Scientist: The target is a predicted SnoaL-like aldol condensation-catalyzing enzyme from Nonomuraea maritima, possibly one domain of it: MTDNKSIVQQALTALVATGDVDALAPLLRDDFVHHRPDSTSASKAEWLAAVRAALVPLAGMHVEIQHLLADGDHVVMHSRRRLPGGTAEIAVVDVWRLDDGLIAEAWEIIEPVSRAAANLTWWEPADH

The starting binder is a nanobody: EVQLVESGGGLVQAGGSLRLSCVASGITIEDGLLAWYRQPPGNERDWVATIGSGFTLYADSVKGRFTVSRDNAKNTLYLQMNSLEPEDTATYYCKDYFKDIWGQGTLVTVSS

Predicted starting complex, target first:
């Protein structure tokens, strides 16, 4: 039985090692949904189109996996991602729900490292 | 301190075989996500193979000729390279995705 962590690791390899969205697509259910923190969502086709567009500017992105955790049908990947040349770094949490060995849903939380200190006071209104 | 150290590179005739090793220290490769990359002279670093929990993946250019494996007891990643061709000439690197670290590389030269 292929475990759920293995499927998530294969998806990461498709993105960062091959740069080929077509290697990612077979790992997703046809009814896959990607959820954003603003309560919007993307279908499989919409999300794959966005990933394909992003792979060009993200070429050579460094990924460090800090935690990879699984419980039941969910896998959580906590990572740091950095662009070549050191111009941008984000902390990322991806939550994946798997169903019958395919990725059915995803939630992604991205925090730019440059904004992390300011986000500690998220309840305060921005000046001007 | 975390290190990956490659070895096993060298000069080999076309059609020959080599086995590369990548010894890890400061990390455990069991359940890790590890890869081999190669950099041909004067070119970009290209992905070769990945091994993770319960899977392996290969670039099309090496499928059927190369095999990635690991020995958890020796904390070592291997790349078995068979049917070598001159275009396989490169510096080979191992990579660990969990710590985002690279080894220093081992040179493989395939002569005709």

Where does it sit?

Colleague: Across a helical face of the target, from Ser6 to Thr18, and neighbouring strand residues from His62 to Leu68. The nanobody's CDR2, helped by its Leu33 and Trp47, covers the helix, while CDR3 meets the strand. Numbering runs sequentially along each chain, not by an antibody scheme. Every structure and binding verdict here is computed, and none is measured.

Scientist: The first mutant changes binder tyrosine 97 to tryptophan, in CDR3. The tyrosine makes a backbone-to-backbone hydrogen bond with target Ile65. What happens?

Colleague: It is predicted to bind worse than the starting design, which remains the incumbent. Trp97 keeps that bond and packs against target Thr13, Val16 and Val63, but binder Ser53 loses its hydrogen bond to target Gln9. The larger ring may nudge CDR2 out of position.

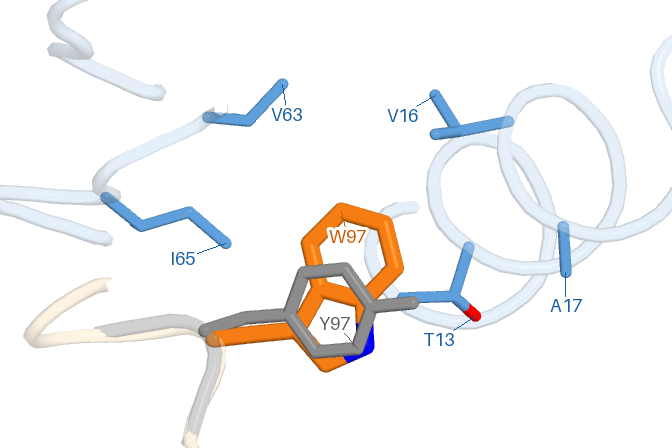
Tyrosine 97 to tryptophan, with the old side chain gray, the new one orange, and target Thr13, Val16, Ala17, Val63 and Ile65 blue. These views use one predicted model apiece and draw its polar contacts as dashes; a bond that most other predictions lack is treated as absent in the text.

Scientist: What about phenylalanine 98 to valine? Binder Phe98 pairs its backbone with target Ile65 and rests against Ile65 and Leu68.

Colleague: That mutant is far inferior by the score. The prediction cannot place it reliably on the target. A short, branched side chain probably cannot cover the hydrophobic patch that the ring spans.

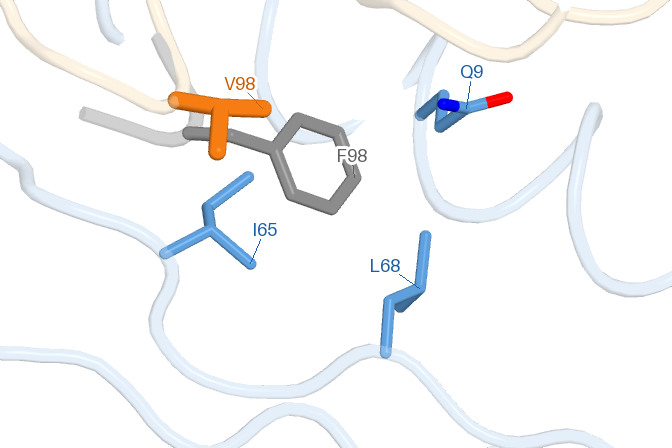
Phenylalanine 98 to valine, with target Gln9, Ile65 and Leu68.

Scientist: And tyrosine 97 to glutamate, again at the position whose backbone bonds to target Ile65?

Colleague: The edit is predicted to diminish binding. Glu97 only grazes target Val16 and Val63, and the backbone bond is gone. Binder Asp100 also shifts from target Val63, Glu64 and Arg82 to His62. A charge likely sits poorly beside those valines, which offer nothing to replace its surrounding water.

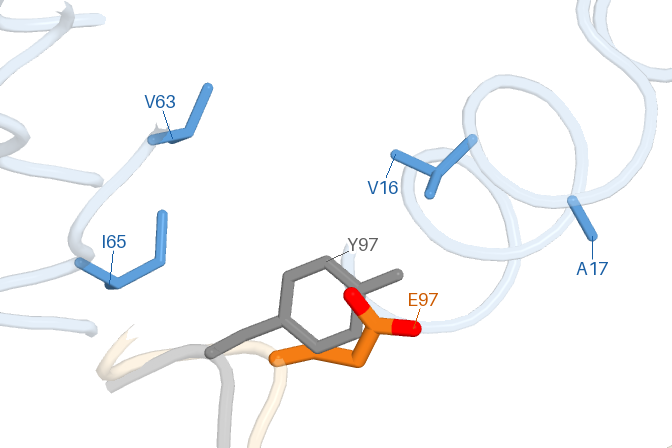
Tyrosine 97 to glutamate, with target Val16, Ala17, Val63 and Ile65.

Scientist: In CDR2, Phe55 lies against target Ser6, Gln9 and Gln10. How does phenylalanine 55 to tyrosine fare?

Colleague: It gives a much poorer predicted binder, with no dependable placement. Only a hydroxyl is added, so perhaps the ring's tip has no room for a polar group, but there are no contacts to confirm that.

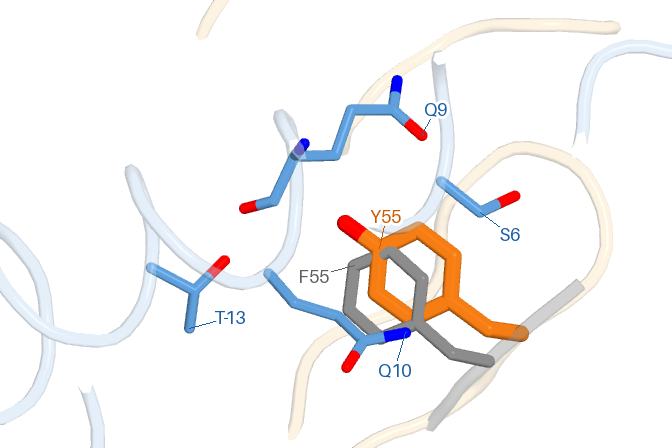
Phenylalanine 55 to tyrosine, with target Ser6, Gln9, Gln10 and Thr13.

Scientist: Binder Ser53 hydrogen-bonds through its backbone to target Ser6 and Gln9. What does serine 53 to asparagine do?

Colleague: It is predicted to be harmful. Asn53 makes the same backbone bonds, so the contacts do not explain the drop.

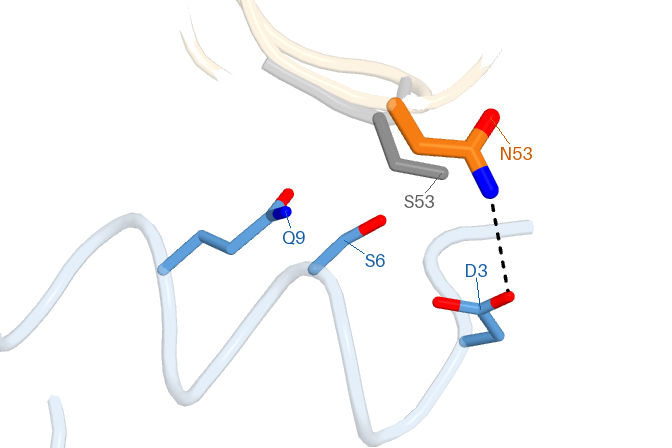
Serine 53 to asparagine, with target Asp3, Ser6 and Gln9.

Scientist: Next is aspartate 100 to proline, in CDR3. The aspartate touches target Val63 and Glu64 and forms a salt bridge with Arg82.

Colleague: This is predicted to bind far worse, and its position on the target becomes uncertain. Proline removes the charge and restricts the backbone, and either change could unsettle the loop.

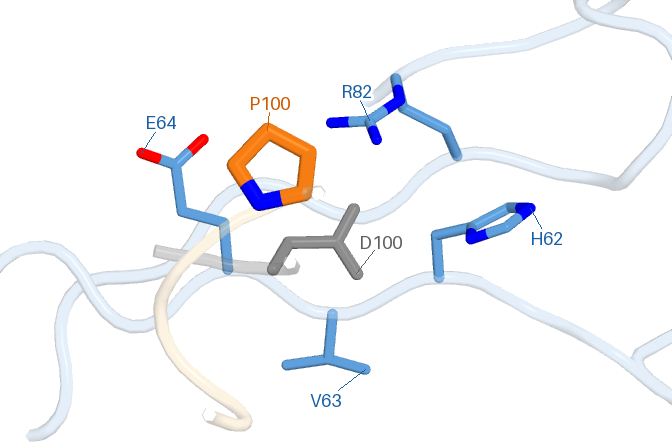
Aspartate 100 to proline, laid onto the incumbent's pose, with target His62, Val63, Glu64 and Arg82.

Scientist: Suppose the binder takes leucine 33 to isoleucine together with tyrosine 97 to aspartate. Leu33, in CDR1, contacts target Gln9, and Tyr97 has its backbone bond to target Ile65.

Colleague: By the score, the pair is far inferior. No trustworthy complex emerges. The glutamate mutant makes the acid at 97 a suspect, but the effects of these edits cannot be separated.

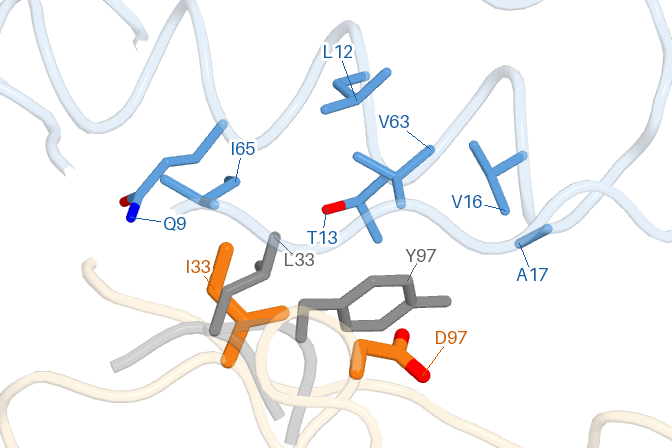
Leucine 33 to isoleucine and tyrosine 97 to aspartate, with target Gln9, Leu12, Thr13, Val16, Ala17, Val63 and Ile65.

Scientist: What about tyrosine 97 to leucine, starting from that same bond to target Ile65?

Colleague: That is a better predicted binder, and it becomes the incumbent. Leu97 gives up the backbone bond and settles against target Ala17. Binder Tyr37 now packs against Ala17 too and hydrogen-bonds to its backbone, while binder Leu33 reaches target Leu12. In exchange, binder Trp47 leaves Ala17, and binder Asp100 leaves target Val63 and Glu64. A medium-sized nonpolar side chain seems to let the helix seat more closely than a large ring or an acid does.

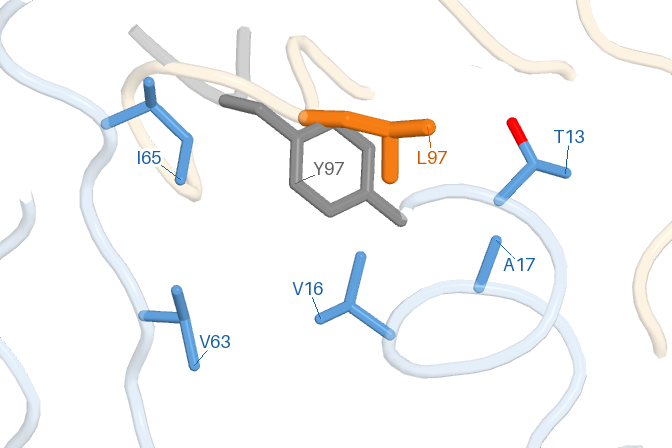
Tyrosine 97 to leucine, with target Thr13, Val16, Ala17, Val63 and Ile65.

Scientist: With Leu97 carried forward, CDR1 takes aspartate 31 to glutamate and leucine 33 to phenylalanine. Asp31 just brushes target Gln9, and Leu33 lies against Gln9 and Leu12.

Colleague: Together they are predicted to boost binding, and both join the incumbent. Glu31 has no consistent contact with the target. Phe33 keeps the leucine's partners and adds target Ile65. A ring bridging helix and strand is the plausible reason, although no mutant isolates it.

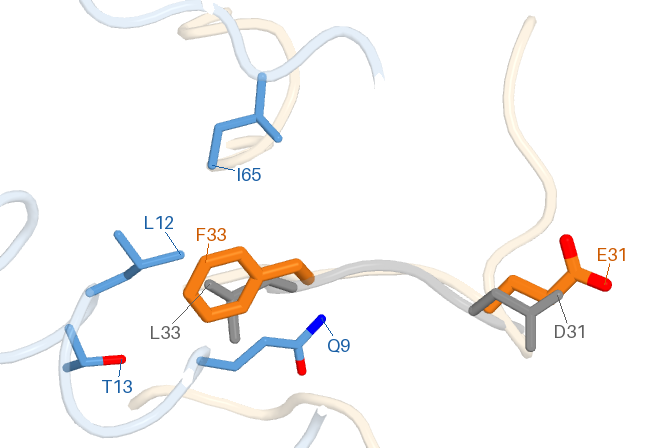
Aspartate 31 to glutamate and leucine 33 to phenylalanine, with target Gln9, Leu12, Thr13 and Ile65.

Scientist: In this incumbent, Phe55 still covers target Ser6, Gln9 and Gln10. What comes of phenylalanine 55 to proline?

Colleague: It is predicted to diminish binding sharply. Pro55 merely skims target Thr2. Binder Ser53 gains a hydrogen bond to target Gln9 but loses its backbone bond to Ser6. Proline probably both uncovers the helix and reshapes the CDR2 turn.

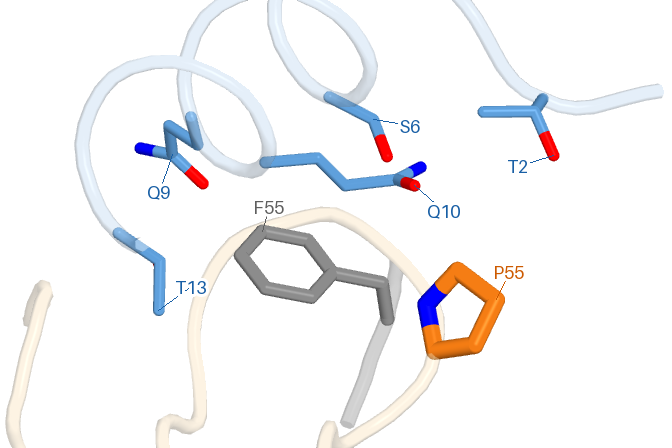
Phenylalanine 55 to proline, with target Thr2, Ser6, Gln9, Gln10 and Thr13.

Scientist: Binder Asp100 now leans on target His62 and hydrogen-bonds to it. How about aspartate 100 to glutamine?

Colleague: The mutant is a far poorer predicted binder. Gln100 contacts target His62 and Val63 and hydrogen-bonds to the Val63 backbone instead, while binder Tyr37 loses its hold on target Ala17. The longer, neutral side chain may favor the strand at the helix's expense.

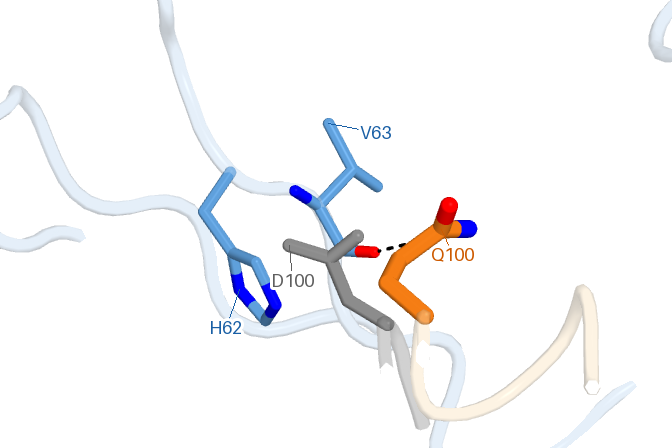
Aspartate 100 to glutamine, with target His62 and Val63.

Scientist: And phenylalanine 98 to threonine? The incumbent's ring still meets target Ile65 and Leu68, with its backbone bonded to Ile65.

Colleague: That one is inferior by the score. Thr98 retains the bond and the packing at Ile65 but misses Leu68, which likely accounts for the loss.

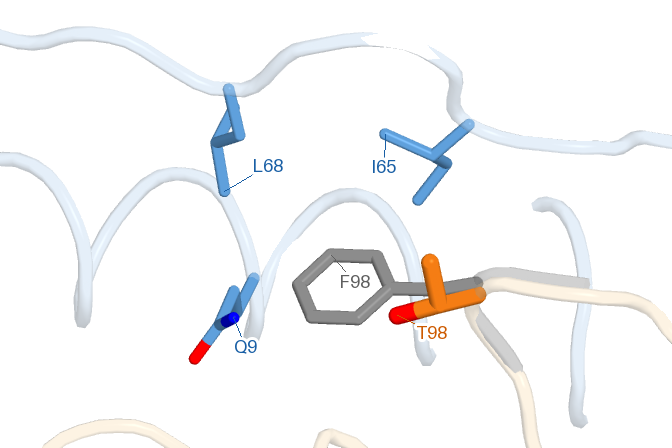
Phenylalanine 98 to threonine, with target Gln9, Ile65 and Leu68.

Scientist: From those same contacts, what does phenylalanine 98 to leucine give?

Colleague: A mutant predicted to bind much worse. Leu98 likewise holds target Ile65 and loses Leu68, so hydrophobicity without the ring's reach appears insufficient. The contacts do not show why it fares worse than threonine.

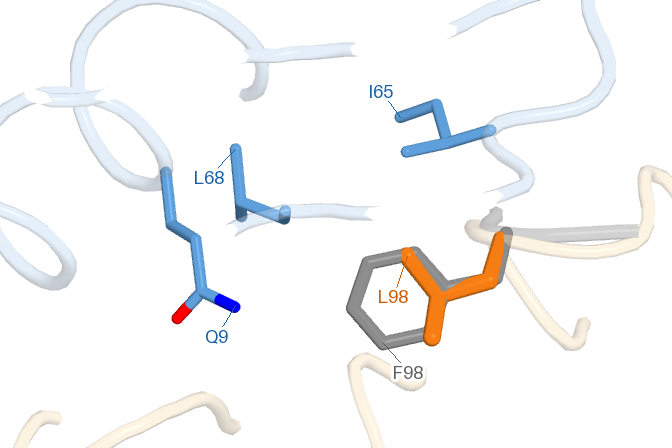
Phenylalanine 98 to leucine, with target Gln9, Ile65 and Leu68.

Scientist: Now take glycine 54 to asparagine with phenylalanine 98 to valine. Gly54, in CDR2, lightly touches target Ser6, and Phe98 sits on target Ile65 and Leu68.

Colleague: The combination is predicted to be very harmful. Asn54 makes only glancing contact with target Met1, Thr2, Asp3 and Ser6, and binder Ser53 loses its bond to Ser6. Val98 keeps the backbone bond but none of the packing. Valine alone does badly in the starting design, so it may be enough here, and the asparagine's share is unknown.

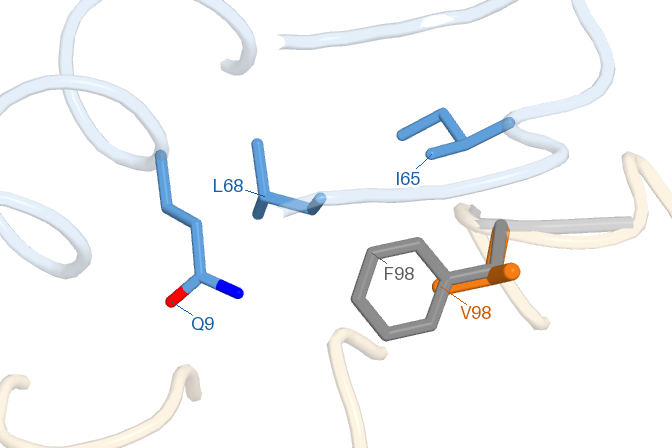
Phenylalanine 98 to valine in the double mutant, with target Gln9, Ile65 and Leu68.

Scientist: Binder Gly52, also in CDR2, makes faint contact with target Gln9. What about glycine 52 to asparagine?

Colleague: Against the incumbent, it is far inferior by the score. Asn52 hydrogen-bonds to target Ser6 and Gln9 and presses on Gln9, but binder Ser53 loses its backbone bonds to both. The new side chain seems to displace a backbone that glycine allows close to the helix.

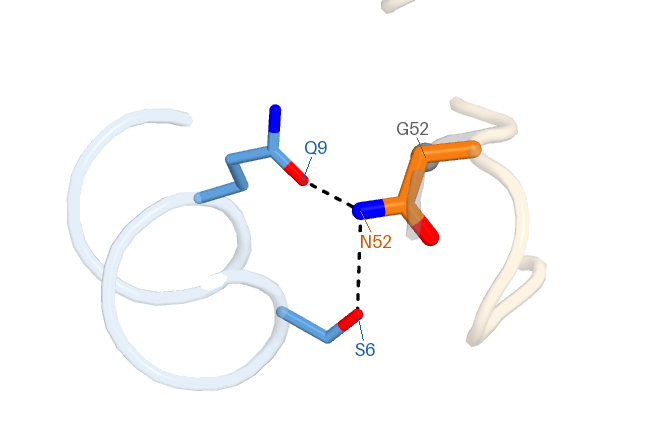
Glycine 52 to asparagine, with target Ser6 and Gln9.

Scientist: And phenylalanine 55 to leucine, where the binder's ring lies over target Ser6, Gln9 and Gln10?

Colleague: It is predicted to bind far worse. Leu55 holds the glutamines but no longer reaches Ser6. Taken with tyrosine and proline, this suggests that the spot suits a flat ring with no polar tip.

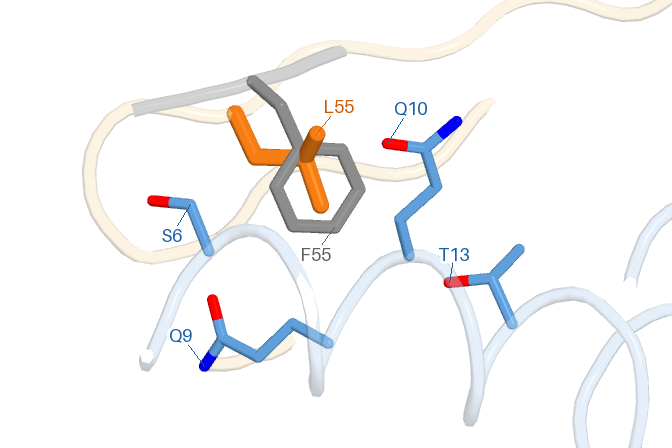
Phenylalanine 55 to leucine, with target Ser6, Gln9, Gln10 and Thr13.

Scientist: Which design comes out best overall?

Colleague: The one carrying aspartate 31 to glutamate, leucine 33 to phenylalanine and tyrosine 97 to leucine. It is far superior to the start by the score, and its interface is modelled with confidence. Its sequence is: EVQLVESGGGLVQAGGSLRLSCVASGITIEEGFLAWYRQPPGNERDWVATIGSGFTLYADSVKGRFTVSRDNAKNTLYLQMNSLEPEDTATYYCKDLFKDIWGQGTLVTVSS

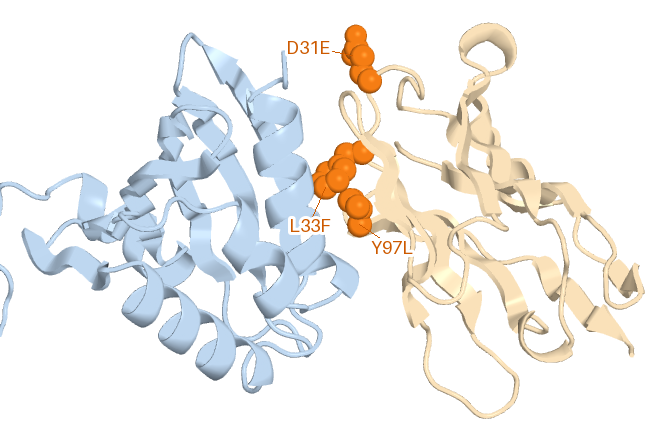
The whole final complex, with the target pale blue, the binder pale orange and the side chains that differ from the start as orange spheres.

Scientist: So what does this target want from a binder?

Colleague: The predictions favor well-fitted nonpolar side chains over both helix and strand. On the binder, that means phenylalanine at 55 for target Ser6, Gln9 and Gln10, phenylalanine at 98 for target Ile65 and Leu68, and leucine at 97 beside target Ala17. Phenylalanine at 33 probably helps link these surfaces.

They also favor glycine at 52 and serine at 53, with the CDR2 backbone bonded to the helix, and aspartate at 100 facing target His62. Binder Tyr37, Trp47, Thr50 and Leu57 line the helix, and Lys99 forms a salt bridge with target Glu64, though no edit probes those positions.

The changes to avoid, by these predictions, are an acid or a bulkier ring at 97, smaller side chains at 55 or 98, a hydroxyl on the ring at 55, and proline at 55 or 100. Amide side chains at 52 or 100 are also disfavored, since their new hydrogen bonds come with the loss of existing ones.